Mutating a nanobody against a DUF6314 protein

A loop proline, with a glycine on one side and an alanine on the other, marks the site this nanobody covers on its target, a DUF6314 domain-containing protein from Rhodobacterales. All structures and outcomes here come from computation, and none from an assay.

Target sequence: MLTLADFAGTWRLHRTIEDHLGPPGRFEGVASLRPEGDGLRYREDGVLRLGDGPAMAAHRDYLWHHAGDLIEVRFPDGRPFHAFRPEGCAPGTDHPCGLDLYRVTYDVTAWPAWGTEWVVTGPAKDYRMRSAYRRA

Starting nanobody: QVQLQESGGGLVQAGGSLRLSCAASGSTSIIYIMGWYRQAPGKEREQVAGITKRDYIEYADSVKGRFTISRDNDTVYLQMNSLKPEDTAVYYCAAEVQSYFDYNSPITYWGQGTQVTVSS

The two are predicted to dock like this:
């Protein structure tokens, strides 16, 4: 089973978005997980393109901490987001937000390559995001 | 970019009706919510009604049963019945686009607004 420290460092990131309500998307960028406090700060930066549209700079941040055998992911302001077990290919905890539901799966079976899949549903949302990480 | 063109405002007596329309143009495939907001002098802008690409509809409590939102492709309508002087405001069309990466920073496009005045 991986630990939080195994994720530290810099990762090349490829992401696809299958949106059932809009154009498909692609993201190319870099993610880093760097020590901050008693955990890691996750930061990704890259370029998003939706359909044939223009390239758009995009970024996001999260906070990663141990919670027993799990890794807990929080928003930058400390609010809970989800948690996952860093072994195999397994669902993380769901994140409900209003009427929206965010479901995630983490796959570390091909470590050090790893990935996620988000399935997002709600009154205005119906999309799937797949992310692939490789050491930079 | 998304552009929004509103029409249908005007002056009406209490108990009357108006129909607002808003046509979206430009990058409309990335719009996932359209709706109407209003702002009376000295008050904050408030949501009146919204409709999603999945046809989920919400109304402010103050207009339920009197206003009806509907959509035809990239045009959204607000049928306003049983109008009251309290409905007097500038009505703004709004379009929200999907943000896959930042749950706290939605992008909203606004129309120029159309005045609705309900006389006693």
């Amino acid at each position: 089973m991986l630990t939080l420290a195994d994720f530290a460092g810099t990762w090349r990131l490829h992401r696809t978005i299958e949106d059932h309500l809009g154009p498909p998307g692609r993201f190319e960028g870099v993610a880093s997980l760097r020590p901050e406090g008693d955990g890691l700060r996750y930061r990704e930066d890259g370029v998003l393109r939706l359909g044939d549209g223009p390239a758009m700079a995009a970024h996001r941040d999260y906070l990663w901490h141990h919670a027993g055998d799990l890794i807990e992911v929080r928003f930058p302001d400390g609010r809970p987001f989800h948690a996952f077990r860093p072994e195999g290919c397994a669902p993380g905890t769901d994140h409900p937000c209003g009427l929206d539901l965010y479901r995630v799966t983490y796959d570390v079976t091909a470590w050090p390559a790893w990935g996620t899949e988000w399935v997002v549903t709600g009154p205005a949302k119906d999309y799937r995001m797949r992310s692939a990480y490789r050491r930079a | 970019q998304v552009q929004l063109q509103e029409s249908g405002g005007g002056l009406v007596q209490a108990g009357g009706s108006l129909r607002l329309s808003c046509a979206a143009s430009g990058s409309t495939s990335i719009i996932y919510i359209m709706g109407w907001y209003r702002q009376a002098p000295g008050k904050e802008r408030e949501q009146v009604a919204g409709i999603t690409k999945r046809d989920y509809i919400e109304y402010a409590d103050s207009v339920k049963g009197r206003f009806t939102i509907s959509r035809d492709n990239d045009t959204v309508y607000l049928q306003m019945n049983s109008l009251k002087p309290e409905d007097t405001a500038v009505y703004y069309c709004a379009a929200e686009v999907q943000s896959y990466f930042d749950y706290n920073s939605p992008i909203t496009y606004w129309g120029q607004g159309t005045q609705v005045t309900v006389s006693s």

Residues are numbered sequentially along each chain, not by an antibody scheme. Initially, the nanobody's binding loops CDR1 and CDR2 meet target loops around Leu21 and that proline, Pro123. CDR3 lies across the target's strands, where binder Tyr100 hydrogen-bonds to target Asp19. Each mutant is made from and compared with the baseline, the best design so far, and its mutations are kept only if it becomes the new baseline.

1. What does K53M/R54I do in CDR2? Predicted binding is far weaker, and the nanobody cannot be placed reliably. Binder Lys53 hydrogen-bonds to the backbone of target Leu21, and binder Arg54 to that of target Gly122 and Lys125. Hydrophobic side chains probably suit this exposed backbone poorly.

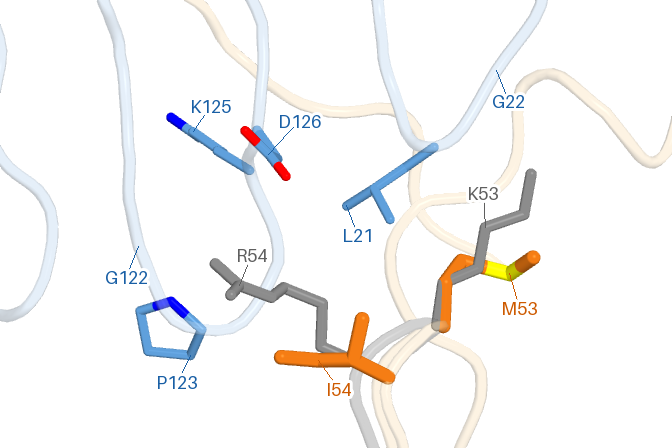
K53M/R54I laid onto the baseline pose near target Leu21, Gly122 and Lys125, with old side chains gray, new ones orange and target residues blue. The close-ups each come from a single predicted structure, whose polar contacts are dashed; the text goes by what most predictions agree on, which may be fewer bonds.

2. How does R54K/Y103P, in CDR2 and CDR3, fare? It ranks higher and becomes the baseline. Binder Lys54 keeps arginine's backbone bonds and adds target Pro123. Binder Pro103 takes tyrosine's place against target Phe75, Phe81 and Tyr102 and adds target Cys97, while binder Phe101 gains a backbone bond to target Tyr62. A compact ring may suit this aromatic patch, though either mutation could be responsible.

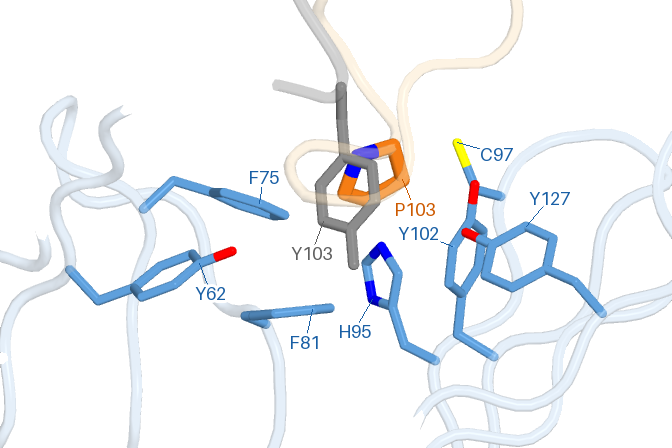
Y103P among target Phe75, Phe81, Cys97 and Tyr102.

3. What follows from T52G/D102N? Computed binding goes down. In CDR2, glycine gives up threonine's packing and hydrogen bond at target Pro123. In CDR3, neutral asparagine loses aspartate's contact with target Arg60. Binder Lys54 also loses its bond to target Lys125.

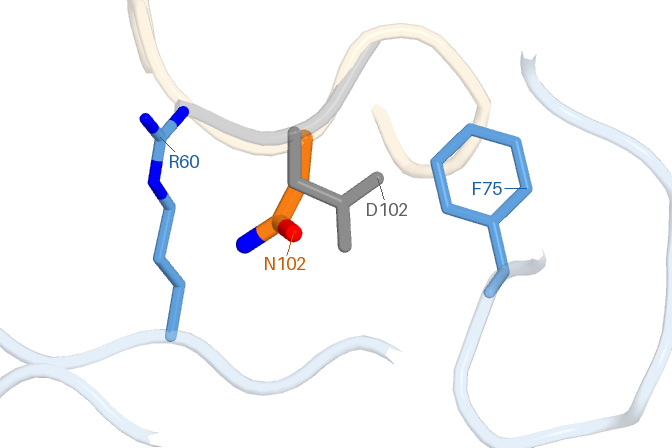
D102N near target Arg60 and Phe75.

4. What about I30F/F101N/D102G/P106D, in CDR1 and CDR3? The modelled interface improves, making this the baseline. Binder Phe30 keeps target Pro23 and reaches target Leu50. Binder Asn101 trades much of phenylalanine's packing for a hydrogen bond to the backbone of target His59, while binder Gly102 only grazes the surface. Binder Asp106 forms a salt bridge with target Lys125, where proline has no lasting contact. The gain belongs to the whole set.

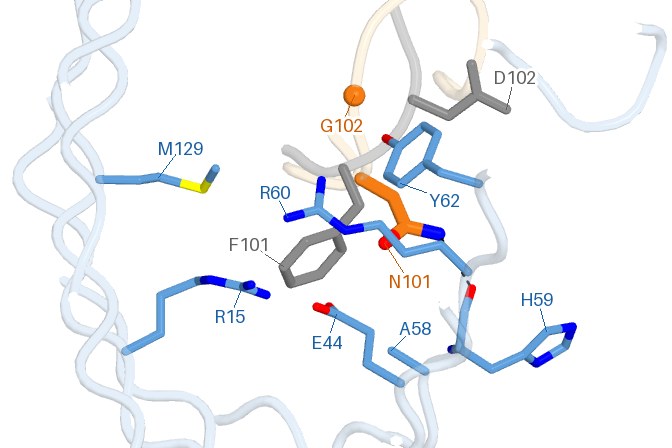
F101N/D102G beside target His59, Arg60 and Tyr62.

5. How does Y32G/Q98L, in CDR1 and CDR3, compare? Predicted affinity increases, and both mutations join the baseline. Glycine gives up most of tyrosine's contact with target Ala124 and Lys125, while leucine rests on target Tyr127 as glutamine does. These contacts do not explain the gain.

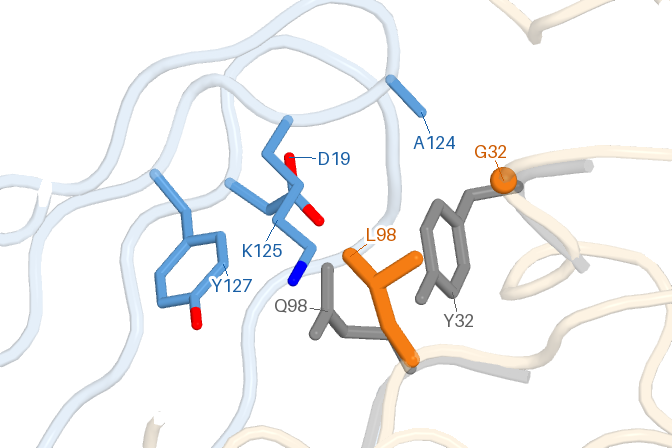
Y32G/Q98L near target Ala124, Lys125 and Tyr127.

6. What happens with G32V/N101D? Computed binding goes down sharply. Binder Val32 rests against target Ala124, and binder Asp101 stays by target Arg60 but loses the bond to target His59. Aspartate lacks asparagine's side-chain hydrogen-bond donor, which may account for that loss.

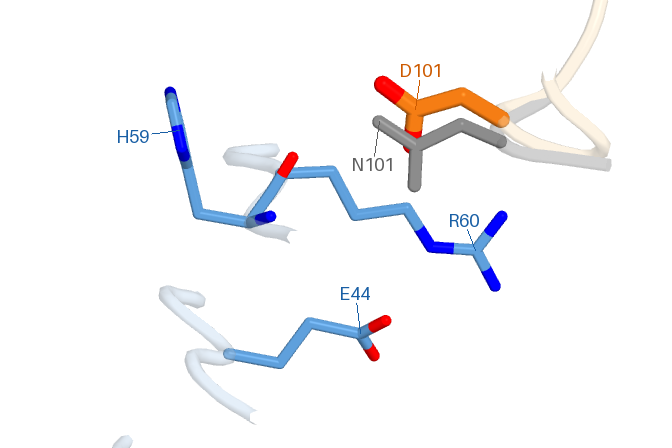
N101D near target Glu44, His59 and Arg60.

7. Where does Y56F/G102L rank? It ranks far lower. In CDR2, binder Phe56 still meets target Pro123. Binder Leu102 adds packing against target Phe81, Trp118, Met129 and their neighbours, but binder Leu98 leaves target Tyr127. Filling the space around glycine may distort CDR3.

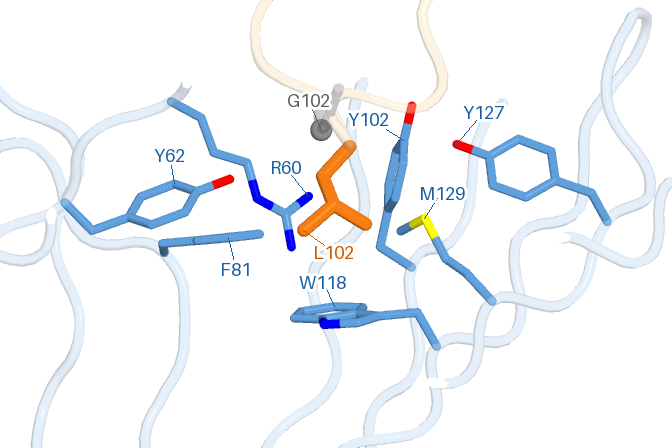
G102L among target Arg60, Phe81, Trp118 and Met129.

8. What is the effect of F30L/N101L? Predicted binding is weaker. Binder Leu30 keeps phenylalanine's partners. Binder Leu101 touches target Ala58 and Arg60, but its side chain cannot hydrogen-bond to target His59. Packing also disappears between binder Ser29 and target Pro23, and between binder Lys53 and target Leu21.

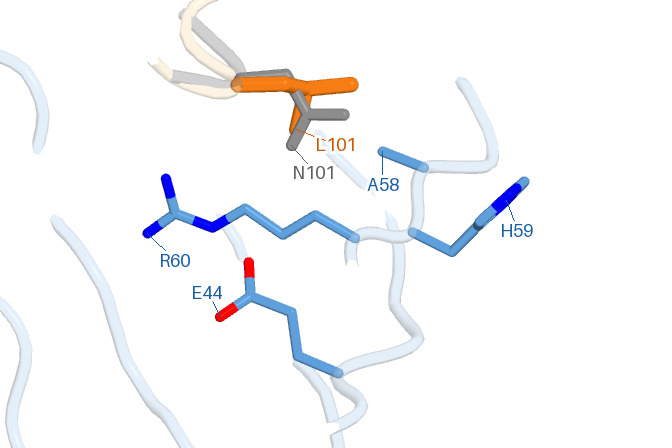
N101L beside target Ala58, His59 and Arg60.

9. How does G32Y/T52W/N101W/N104L turn out? The modelled interface deteriorates severely, leaving no dependable pose. Tryptophans replace the small polar residues that bond to the backbone of target Pro123 and His59. Crowding is plausible, but all three CDRs change together.

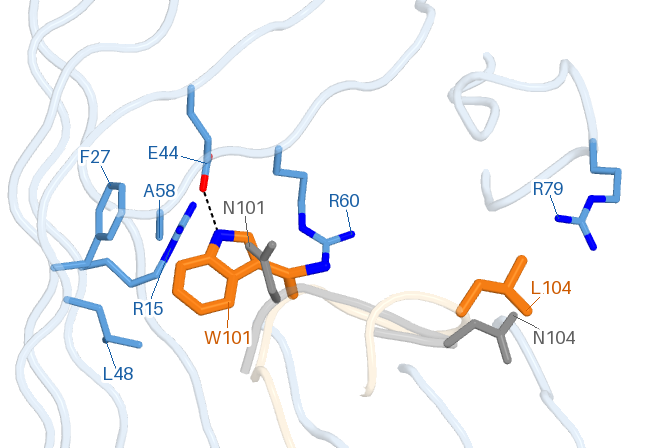
N101W/N104L with target Phe27, Arg60 and Arg79.

10. What does N101F/P103L do in CDR3? Predicted affinity decreases, and the pose shifts. Binder Phe101 moves onto target Phe81 and Tyr102, while binder Leu103 leaves that patch for target Phe27, Leu48, Ala58 and Arg60. The salt bridge to target Lys125 breaks. Asparagine and proline may together hold the loop in register.

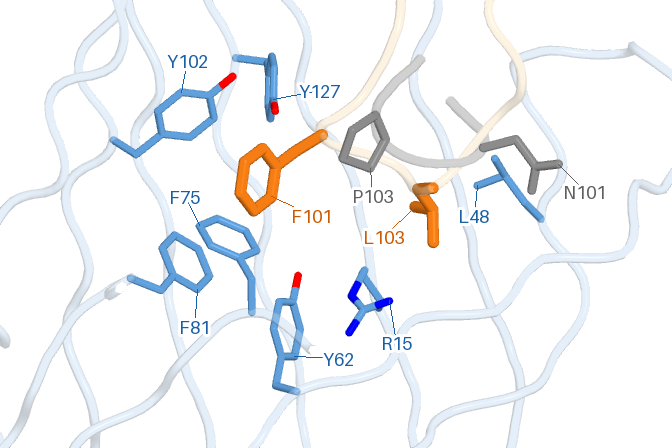
N101F/P103L near target Leu48, Phe81 and Tyr102, with the old binder laid onto the new pose.

11. What comes of F30L/T52S/N101F/I107D? Predicted binding is much weaker. Binder Leu30 loses target Pro23, and binder Ser52 keeps the bond to target Pro123 without threonine's packing there. Binder Phe101 exchanges the bond to target His59 for contact with target Phe27 and Ala58. Binder position 107 has no stable partner before or after.

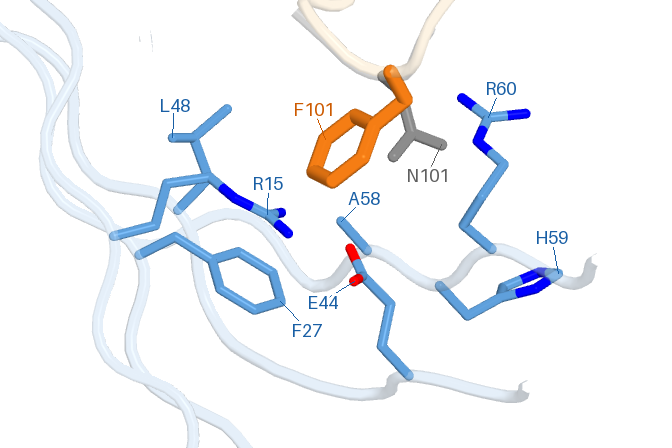
N101F near target Phe27, Ala58, His59 and Arg60.

12. How does F30E/G32R/Y100E/D106L fare? It ranks far lower, with no trustworthy placement. Leucine cannot make the salt bridge to target Lys125, and glutamates replace the rings lying against target Leu50. Binder Glu100 might also repel target Asp19.

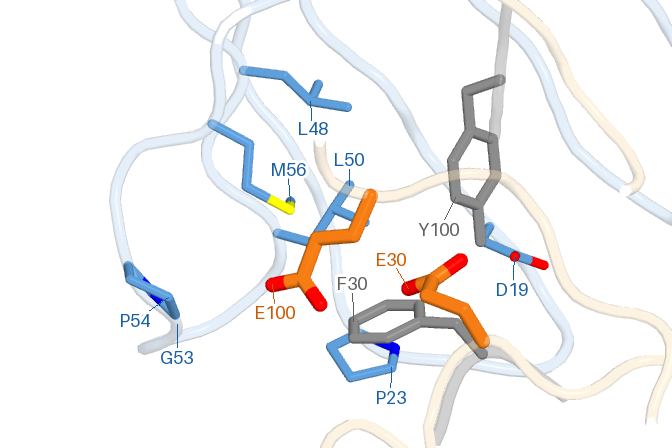
F30E/Y100E laid onto the baseline pose near target Asp19, Pro23 and Leu50.

13. What about T52I/N101D? Predicted affinity decreases steeply. Binder Ile52, lacking threonine's hydroxyl, touches target Leu21 and Ala124 but loses the bond to target Pro123. Binder Asp101 again loses target His59, and a new bond from its backbone to target Tyr62 apparently does not compensate.

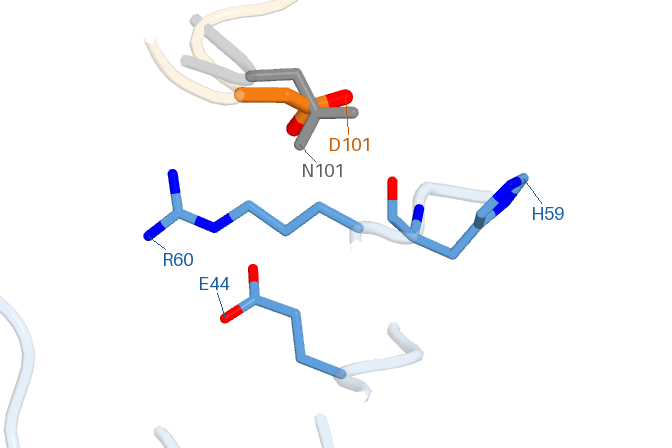
N101D beside target Glu44, His59 and Arg60.

14. What happens with Y100I/P103F? Computed binding goes far down, and no clear pose emerges. Isoleucine cannot reproduce tyrosine's hydrogen bond to target Asp19 and may cover target Ile17, Leu50 and Tyr127 less well. Phenylalanine removes proline's constraint on the CDR3 backbone, which could also matter.

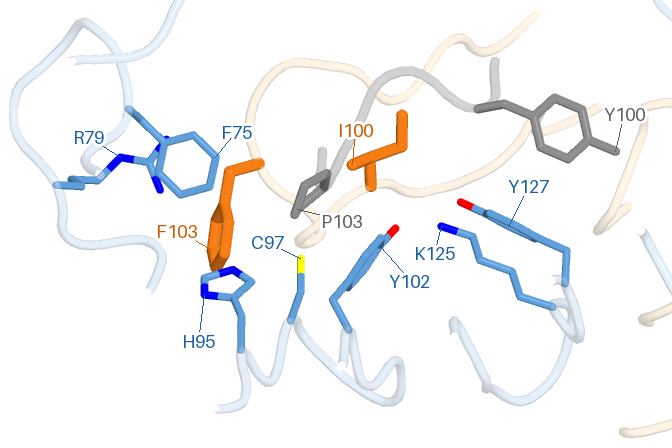
Y100I/P103F laid onto the baseline pose near target Phe75, Tyr102 and Tyr127.

15. How does L98G/S99R compare? Predicted binding is far weaker, and the nanobody's position is uncertain. Glycine removes the side chain resting on target Tyr127, while a long, charged arginine replaces a serine that just brushes target Leu48. Either could unsettle CDR3.

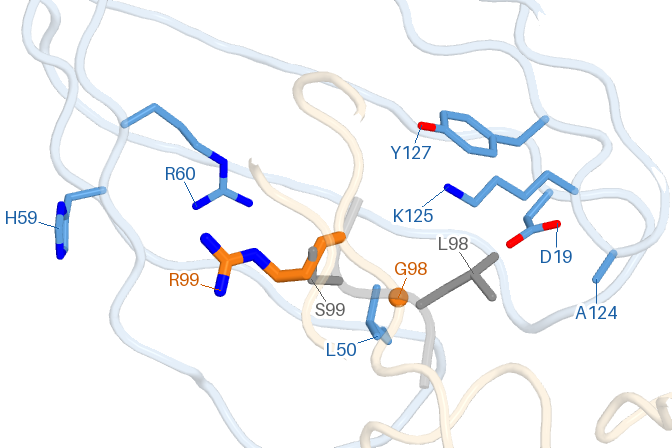
L98G/S99R with target Asp19, Leu50 and Tyr127.

16. Where does G32R/T52S/N101L/N104G rank? It ranks lower, even though binder Arg32 gains a salt bridge with target Asp19. Binder Ser52 sheds packing on target Pro123, binder Leu101 loses the bond to target His59, and binder Gly104 loses faint contact with target Arg79 and Cys97. Together these losses may outweigh the new charge pair.

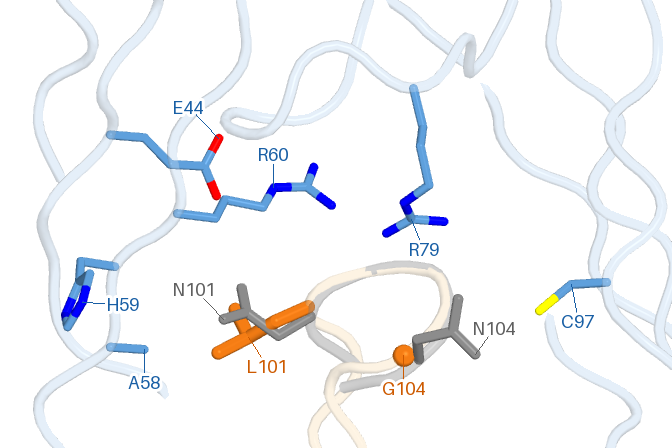
N101L/N104G near target Ala58, His59, Arg79 and Cys97.

17. What does F30A/L98I/S99Y/N104H do? The modelled interface deteriorates. Binder Ala30 loses target Pro23 and hardly reaches target Leu50, while binder Ile98 moves from target Tyr127 to Lys125. Binder Tyr99 only skims target Leu48. Binder His104 gains packing on target Phe75 and Cys97, seemingly too little to offset the rest.

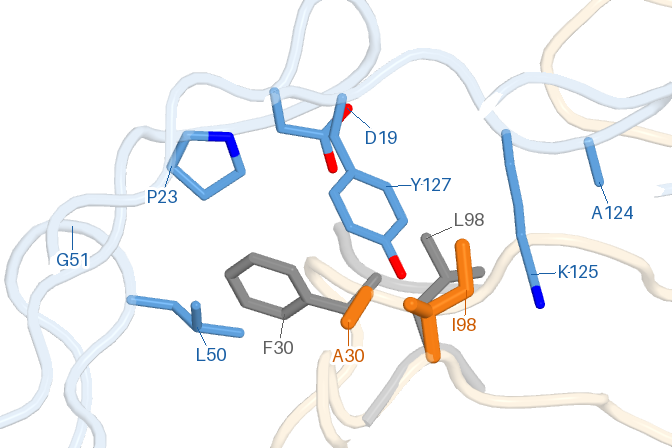
F30A/L98I near target Pro23, Leu50, Lys125 and Tyr127.

18. What is the effect of Y56T/L98F? Predicted affinity decreases greatly. The shorter binder Thr56 loses target Pro123, as does the hydrogen bond from binder Thr52. Binder Phe98 leaves target Tyr127 for Ala124 and Lys125, and binder Phe30 slides from target Pro23 toward Leu48 and Met56. The disturbance appears to spread across the CDRs.

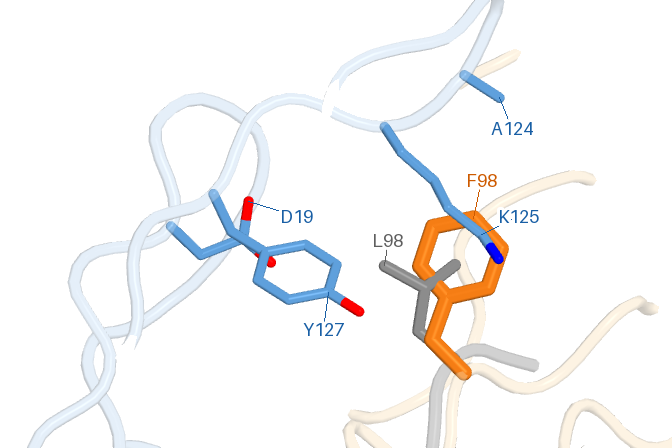
L98F beside target Ala124, Lys125 and Tyr127.

The best design overall is mutant 5, carrying I30F/Y32G/R54K/Q98L/F101N/D102G/Y103P/P106D. It ranks far higher than the start, and its interface is predicted with confidence.

Final nanobody: QVQLQESGGGLVQAGGSLRLSCAASGSTSFIGIMGWYRQAPGKEREQVAGITKKDYIEYADSVKGRFTISRDNDTVYLQMNSLKPEDTAVYYCAAEVLSYNGPNSDITYWGQGTQVTVSS

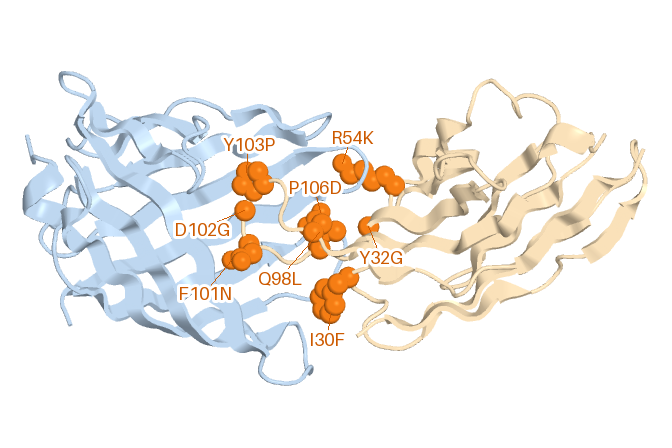
The final complex, with the target pale blue, the binder pale orange and side chains that differ from the start as orange spheres.

Because mutations always arrive in groups, the preference at any one position is an inference. Against the target's loops, the predictions favor hydrogen-bond donors for exposed backbone, namely binder Thr52, Lys53 and Lys54. They also favor rings at binder positions 56, on target Pro123, and 30, between target Pro23 and Leu50, with glycine at binder position 32.

In CDR3, they favor binder Leu98 on target Tyr127, binder Tyr100 bonding to target Asp19, and binder Asn101 bonding to the backbone of target His59. Binder Gly102 and Pro103 suit the aromatic patch, and binder Asp106 complements target Lys125. They disfavor sets that remove these polar partners, shrink the rings, or add bulk at binder positions 52 and 101 to 103, even when new contacts appear in exchange.